# Nanobody binding to a DUF4325 protein

The target is a DUF4325 domain-containing protein from Alphaproteobacteria. Its binding site spans helices and loops and combines basic, small polar and hydrophobic side chains.

Target sequence: MVEVNLAKATKGGSINNLSGKDRGIAVRRFLKIDEYDSSKEVVHVRVPDDMDVITPSFFQGLFSQSIVKLGGKDGFVNQYKFHANAELMKWINRGIDRSLMKRTALD

The binder is a 117-residue nanobody (VHH), numbered sequentially rather than by an antibody convention.

Starting sequence: QLQLVESGGGLVQAGGSLRLSCTASGSYDAAGWFRQGPGKEREFVAYIYSDDGSTEYADSVKGRFTISRDNAKNTLYLQMNSLKSEDTAVYYCAADAKGNEYGRIVWGKGTRVTVSS

In silico complex, binder last:
Amino acid sequence: MVEVNLAKATKGGSINNLSGKDRGIAVRRFLKIDEYDSSKEVVHVRVPDDMDVITPSFFQGLFSQSIVKLGGKDGFVNQYKFHANAELMKWINRGIDRSLMKRTALD
Amino acid sequence: QLQLVESGGGLVQAGGSLRLSCTASGSYDAAGWFRQGPGKEREFVAYIYSDDGSTEYADSVKGRFTISRDNAKNTLYLQMNSLKSEDTAVYYCAADAKGNEYGRIVWGKGTRVTVSS
Repeated sequence: MVEVNLAKATKGGSINNLSGKDRGIAVRRFLKIDEYDSSKEVVHVRVPDDMDVITPSFFQGLFSQSIVKLGGKDGFVNQYKFHANAELMKWINRGIDRSLMKRTALD
Repeated sequence: QLQLVESGGGLVQAGGSLRLSCTASGSYDAAGWFRQGPGKEREFVAYIYSDDGSTEYADSVKGRFTISRDNAKNTLYLQMNSLKSEDTAVYYCAADAKGNEYGRIVWGKGTRVTVSS
């Protein structure tokens, strides 16, 4: 099982939010998300309960290229399974919707 | 680091209006407002994206609150209309700072809004 924990990707250690498109791009490189997109392995993304926000800009930096590569929302959610509390799932869904609205790697 | 300075909080009667301001010292991808009511967790209110000006709102404020931005002043506003007692909270400006690889949300100190009946 492939599992990615977003809290472990932060450099600050004590933050309870994830923000910034540039940070999302940096985390994408750090976690080598491109390799999962290419391998078609199902990835379980864990978001710890003490995290209160994942901004849509961060989500775009991290996953917008995956959404494009995997053929939109349905392809993306078939490969990436999010494990987060209800409030964080609202942020994740906003991030997916924002990424679909742009649908470009240029953002 | 980007700094955010809020203003405009105060006491207002239910049904009234209030405008909050937040001036930023630098660039961001998106910015907006969160609030924390008495005994409650901090919750999302509104967000605006700097690239295309699109907005997002919490369901509880849609149709009553409007977020906007004055680019010349690097200032964002929250126009709050038809205020209700449940809108009583400390309102925090928040931003996704540009150019910071750590990408943490920058928070203001907050401005208090009290809605009396």

On the target, the site includes a loop around Asn17 and Ser19, the stretch from Val53 to Ser57, and a helical face bearing Trp91, Arg94 and Arg98. All structures and binding effects here are computed, and none has been tested experimentally. Each mutant is made from the best design so far and compared with it, and only predicted improvements are carried forward.

## 1. Asp29Ser

Binder Asp29, which hydrogen-bonds to the backbone of target Lys21, becomes serine. For the Asp29Ser variant, the predicted strength of binding shrinks. No reliable bound arrangement emerges, so the cause is uncertain, but serine may be too small to engage this part of the target.

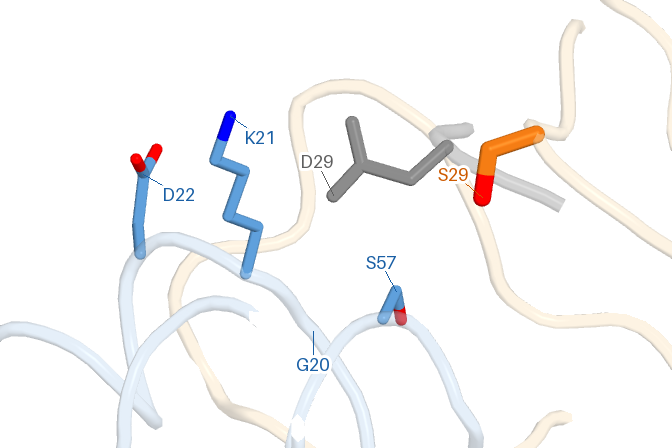
Asp29Ser, with the old side chain in gray, the new one in orange, and target Gly20, Lys21, Asp22 and Ser57 in blue. Only one of the repeated predictions is pictured each time, with dashes for its possible hydrogen bonds; the discussion ignores those that don't recur across predictions.

## 2. Asp51Tyr

Tyrosine replaces binder Asp51, which forms salt bridges with target Arg98 and Lys102. The thing to know about Asp51Tyr is that it is predicted to weaken the interaction. The mutant cannot be placed with confidence. A bulky neutral ring is probably a poor substitute for an acid beside these basic residues.

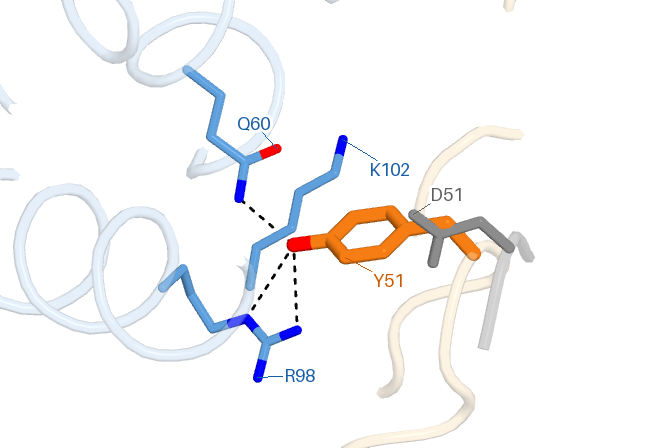
Asp51Tyr beside target Gln60, Arg98 and Lys102.

## 3. Asp52Glu

Binder Asp52, also paired with target Arg98 and Lys102, is lengthened to glutamate. Once Asp52Glu is made, the modeled interaction is undermined. The new contacts are uncertain, but since the charge is unchanged, reach or added flexibility may be responsible.

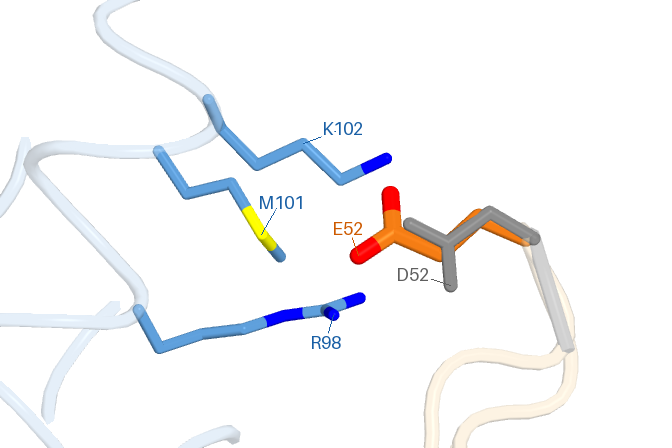
Asp52Glu laid onto the earlier design's pose, with target Arg98, Met101 and Lys102.

## 4. Tyr49Trp

Binder Tyr49 rests against target Pro56 and Arg98 and is changed to tryptophan. The expected effect of Tyr49Trp on affinity is detrimental. There is no dependable complex to inspect, though the larger ring system may not fit between those residues.

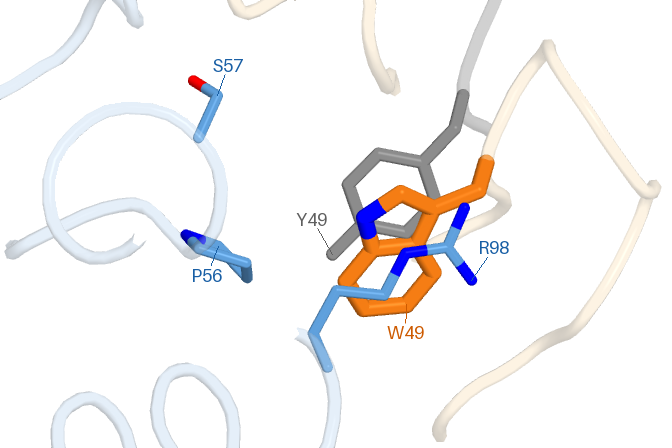
Tyr49Trp near target Pro56, Ser57 and Arg98.

## 5. Glu101Tyr

Tyrosine replaces binder Glu101, which only grazes target Lys11 and Arg23. Glu101Tyr is predicted to be roughly neutral for binding. The tyrosine lies against target Asp22, while binder Arg104 loses its packing with target Ile15, and these changes may offset each other. The starting design remains the best design so far.

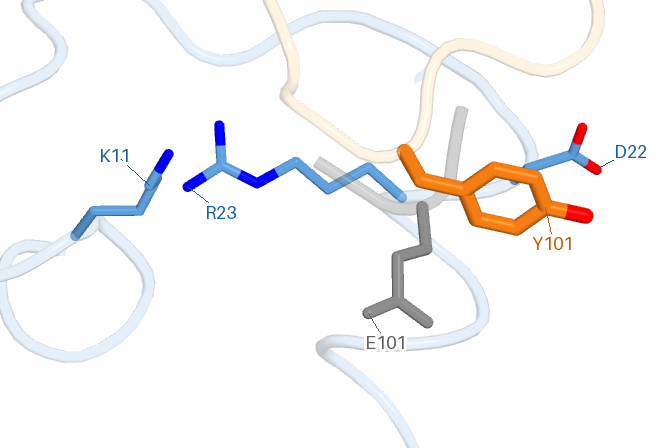
Glu101Tyr with target Lys11, Asp22 and Arg23.

## 6. Asp29Tyr

Binder Asp29, hydrogen-bonded to the backbone of target Lys21, now becomes tyrosine. For the Asp29Tyr variant, the computed strength of binding grows. The ring settles against target Gly20, Lys21 and Ser57, and binder Asp96 gains a hydrogen bond to the backbone of target Gly20. Broader packing and the added bond plausibly outweigh the bond given up. The mutation is carried forward.

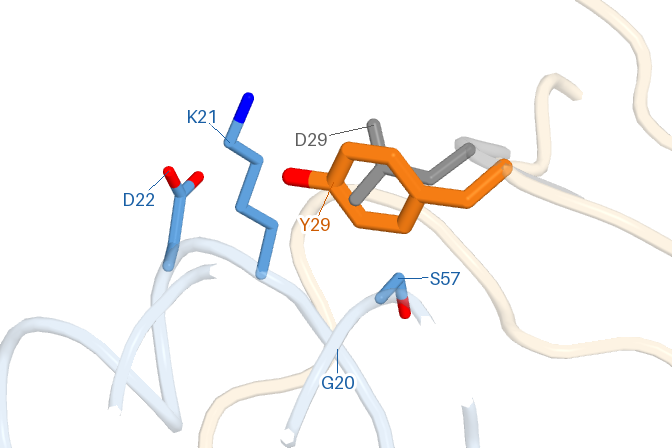
Asp29Tyr beside target Gly20, Lys21, Asp22 and Ser57.

## 7. Tyr49Trp with Tyr29 present

In the updated binder, tryptophan again replaces Tyr49, which contacts target Pro56 and Arg98. The point about Tyr49Trp here is that it greatly weakens the predicted interaction. Placement is again unreliable, suggesting that binder Tyr29 does not compensate for a poor fit at this position.

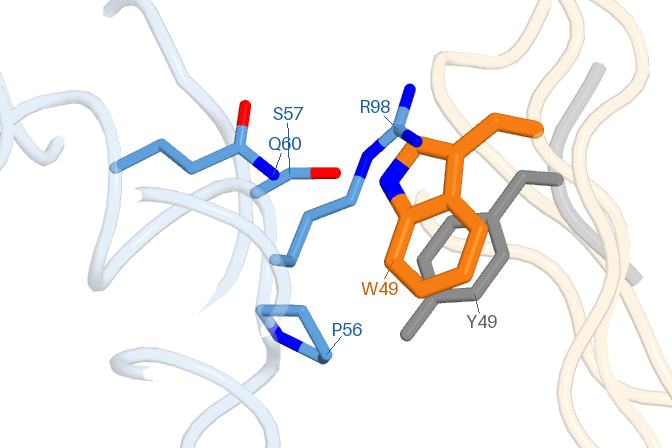
Tyr49Trp with target Pro56, Ser57, Gln60 and Arg98.

## 8. Glu56Tyr

Binder Glu56, which lies along target Arg94 and forms a salt bridge with it, becomes tyrosine. Once Glu56Tyr is made, the modeled interaction is severely undermined, and no convincing complex results. Tyrosine can stack against arginine but cannot supply a negative charge, which is probably what is missed.

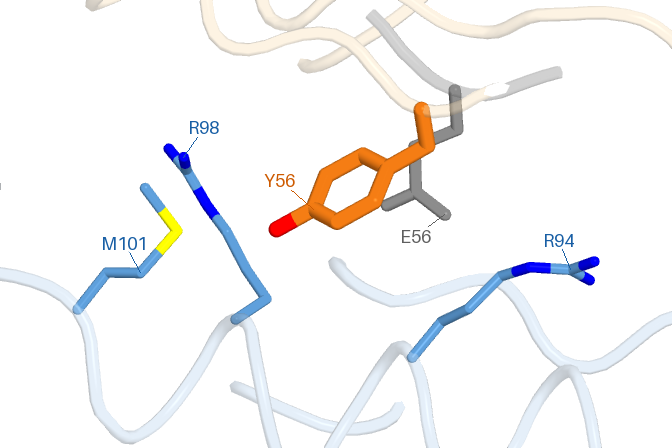
Glu56Tyr near target Arg94, Arg98 and Met101.

## 9. Ser54Pro

Proline replaces binder Ser54, a hydrogen-bond partner of target Arg98. The expected effect of Ser54Pro on affinity is strongly detrimental. The bound geometry is unresolved. Proline removes the hydroxyl and restricts the backbone, so it may also distort the binder loop carrying Asp51 and Asp52.

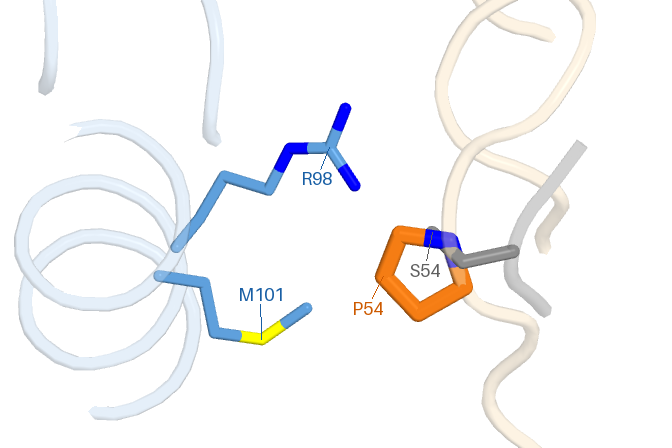
Ser54Pro superimposed on the earlier design's pose, with target Arg98 and Met101.

## 10. Tyr29Ile

Binder Tyr29, seated against target Gly20, Lys21 and Ser57, becomes isoleucine. Tyr29Ile is predicted to be highly unfavorable for binding. Its contacts cannot be assigned reliably, but a short, branched side chain probably cannot cover the surface that the ring reaches.

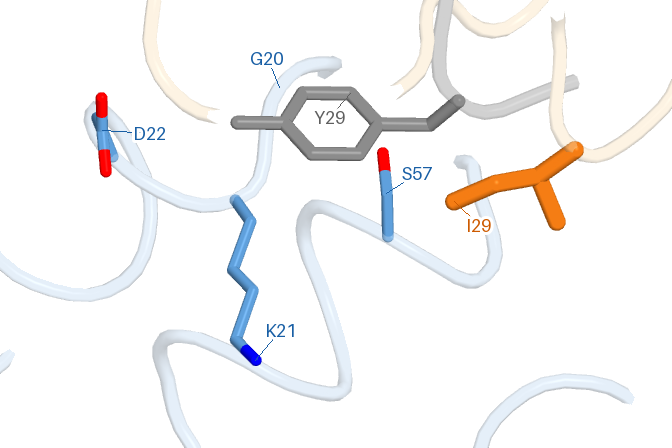
Tyr29Ile beside target Gly20, Lys21, Asp22 and Ser57.

## 11. Asp96Leu

Leucine replaces binder Asp96, which touches target Ser19 and Thr55 and hydrogen-bonds to target Thr55, Ser57 and the Gly20 backbone. For the Asp96Leu variant, the predicted strength of binding shrinks sharply. No trustworthy structure emerges. Leucine has a similar branched shape but no side-chain acceptors, so it likely leaves these polar groups unsatisfied.

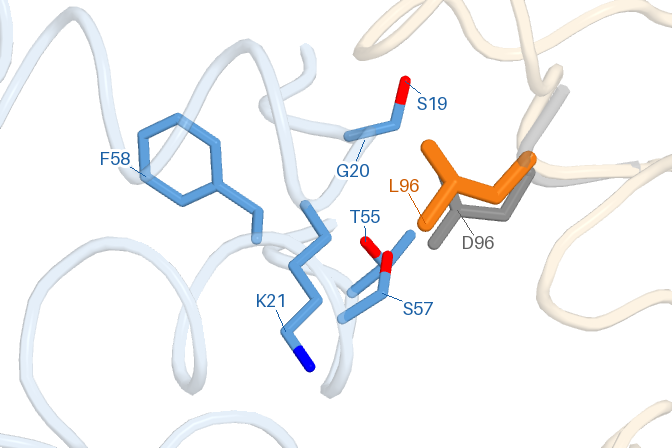
Asp96Leu laid onto the earlier design's pose, among target residues including Ser19, Gly20, Thr55 and Ser57.

## 12. Tyr102Arg

Binder Tyr102, in only marginal contact with target Ile15 and Arg23, becomes arginine. What matters about Tyr102Arg is that it leaves the predicted interaction essentially alone. Arginine skims the same residues, suggesting that neither side chain contributes much here. The binder keeps Tyr102.

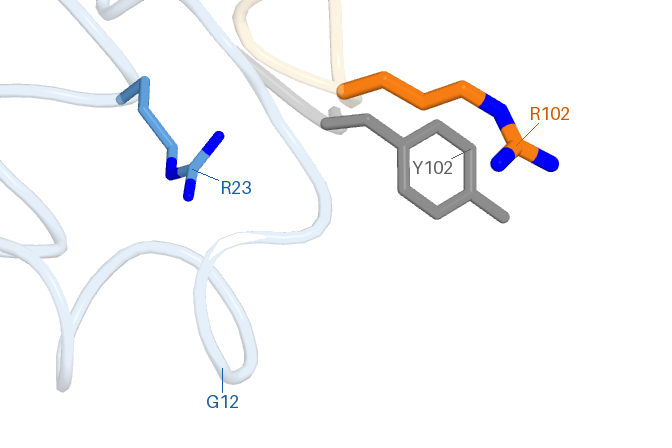
Tyr102Arg near target Gly12 and Arg23.

## 13. Ile105Leu

Binder Ile105 hydrogen-bonds through its backbone to target Asn17 and Ser19 and sits against target Asn17, Val53 and Thr55. Once Ile105Leu is made, the modeled interaction is strengthened. Leucine retains those contacts and adds packing with target Ser19, although binder Tyr29 loses touch with target Gly20. Moving the branch farther from the backbone seems to fit this surface better. Leu105 joins Tyr29 in the best design so far.

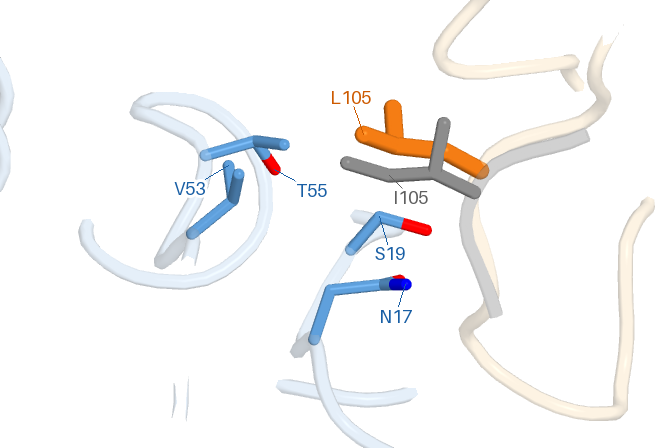
Ile105Leu with target Asn17, Ser19, Val53 and Thr55.

## 14. Asp96Thr

Threonine replaces binder Asp96, which hydrogen-bonds to target Thr55, Ser57 and the Gly20 backbone. The expected effect of Asp96Thr on affinity is severely detrimental. The mutant has no well-defined placement. Taken with the leucine result, this suggests that neither shape nor polarity alone can stand in for the carboxylate.

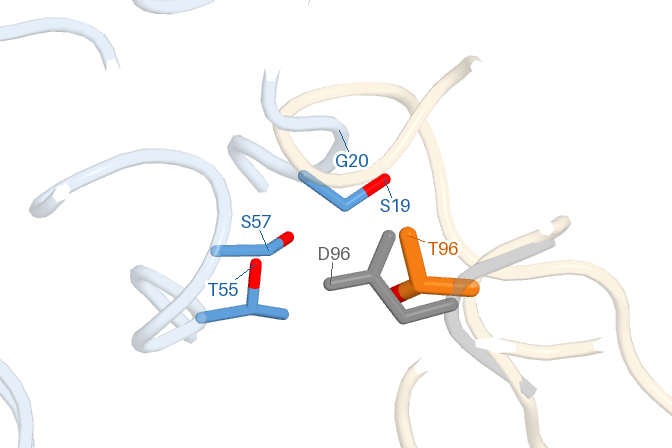
Asp96Thr overlaid on the earlier design's pose, with target Ser19, Gly20, Thr55 and Ser57.

## 15. Arg104Thr

Binder Arg104, which leans on target Ile15 and hydrogen-bonds through its backbone to target Ser19, becomes threonine. Arg104Thr is predicted to be favorable for binding. Threonine preserves those contacts and also meets target Asn17, while binder Gly103 gives up a hydrogen bond to target Ser19. A compact, beta-branched side chain may fit more snugly and steady the backbone. Thr104 is carried forward.

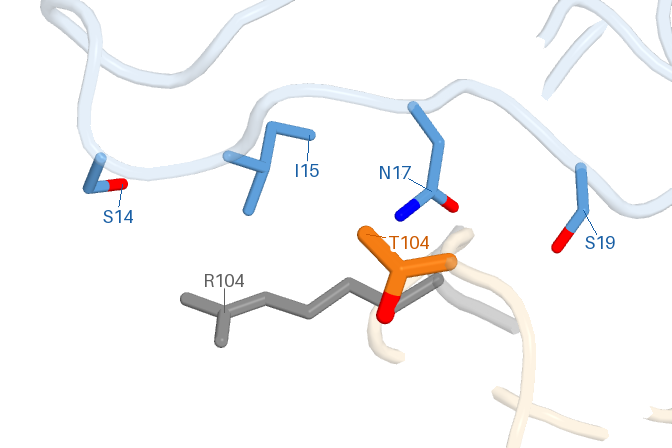
Arg104Thr beside target Ser14, Ile15, Asn17 and Ser19.

## 16. Leu105Thr

Threonine replaces binder Leu105, which nestles against target Asn17, Ser19, Val53 and Thr55 and makes backbone hydrogen bonds to the asparagine and serine. For the Leu105Thr variant, the computed strength of binding falls steeply. The complex is too uncertain to interpret, but threonine probably lacks the hydrophobic bulk that both leucine and isoleucine provide.

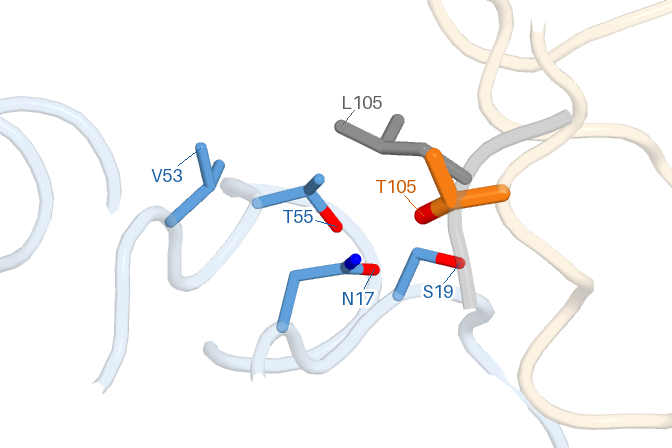
Leu105Thr laid onto the earlier design's pose, with target Asn17, Ser19, Val53 and Thr55.

## 17. Tyr29Leu

Binder Tyr29, now resting on target Lys21 and Ser57, becomes leucine. The thing to know about Tyr29Leu is that it greatly weakens the predicted interaction. Leucine only brushes target Ser57, and binder Thr104 loses its packing with target Asn17. As with isoleucine, hydrophobicity appears insufficient without tyrosine's reach and flat ring.

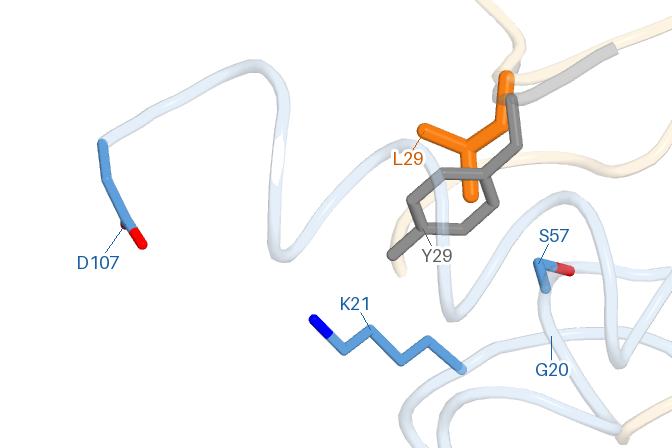
Tyr29Leu near target Gly20, Lys21, Ser57 and Asp107.

## 18. Tyr49Arg

Binder Tyr49, packed against target Pro56 and Arg98, becomes arginine. Once Tyr49Arg is made, the modeled interaction is badly undermined, with no credible bound arrangement. Repulsion from target Arg98 may contribute, though the losses with neutral tryptophan suggest that tyrosine's shape matters too.

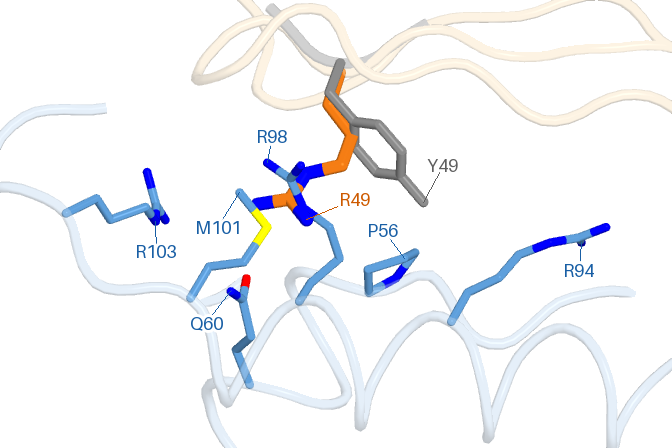
Tyr49Arg overlaid on the earlier design's pose, among target residues including Pro56, Arg94 and Arg98.

## 19. Thr104Asn

Asparagine replaces binder Thr104, which contacts target Ile15 and Asn17 and hydrogen-bonds through its backbone to target Ser19. The expected effect of Thr104Asn on affinity is detrimental. Asparagine makes the same contacts, and binder Gly103 even regains its hydrogen bond to target Ser19, so the contacts do not explain the loss. Threonine's beta branch, absent from both arginine and asparagine, may matter.

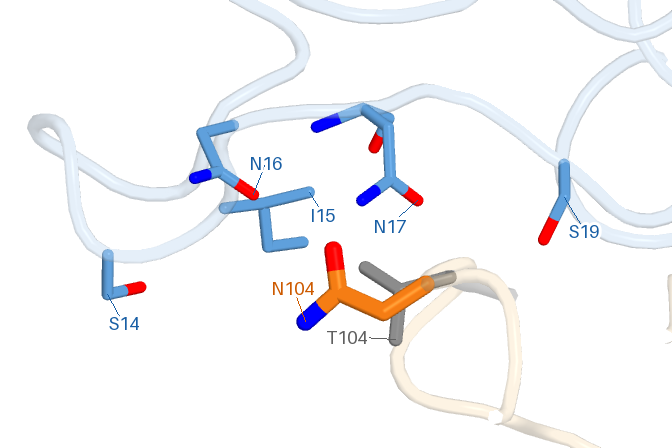
Thr104Asn with target Ser14, Ile15, Asn16, Asn17 and Ser19.

## The resulting design

The best design overall carries Asp29Tyr, Arg104Thr and Ile105Leu. It is predicted to bind far better than the starting design, with moderate confidence in the modeled interface.

Final sequence: QLQLVESGGGLVQAGGSLRLSCTASGSYYAAGWFRQGPGKEREFVAYIYSDDGSTEYADSVKGRFTISRDNAKNTLYLQMNSLKSEDTAVYYCAADAKGNEYGTLVWGKGTRVTVSS

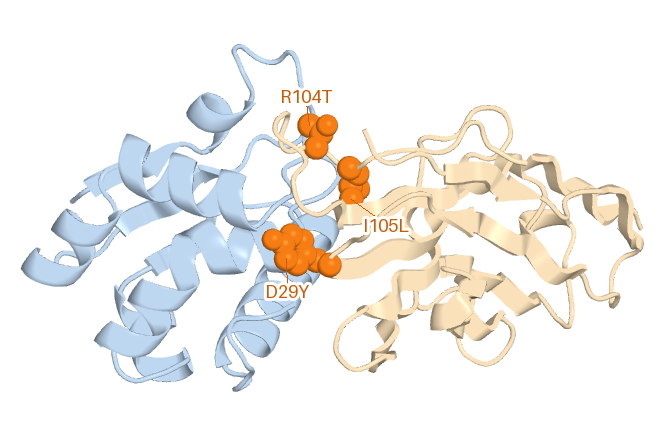
The whole final complex, with the target in pale blue, the binder in pale orange, and the side chains changed from the start as orange spheres.

## What this target wants from a binder

At the target's basic helical face, the predictions favor well-placed acids. Binder Asp51 and Asp52 pair with target Arg98, binder Ser54 hydrogen-bonds to the same arginine, and binder Glu56 pairs with target Arg94. Aromatic packing accompanies them, with binder Tyr49 against target Pro56 and Arg98. Binder Phe34, Phe44 and Tyr47 gather around target Trp91, although no mutant tests their contribution.

Across the rest of the site, the predictions favor tyrosine at binder position 29 and aspartate at 96, where it accepts hydrogen bonds from target Gly20, Thr55 and Ser57. The backbone of binder residues 103 to 105 bonds to the target loop around Ser19, and this stretch does best with compact threonine at 104 and hydrophobic leucine at 105. Binder positions 101 and 102 each tolerate the one substitution tried.

On the binder, the predictions argue against serine or aliphatic residues at 29, tryptophan or arginine at 49, proline at 54, and a small polar residue at 105. They also favor leaving the acids at 51, 52, 56 and 96 as they are, since even lengthening Asp52 to glutamate weakens predicted binding.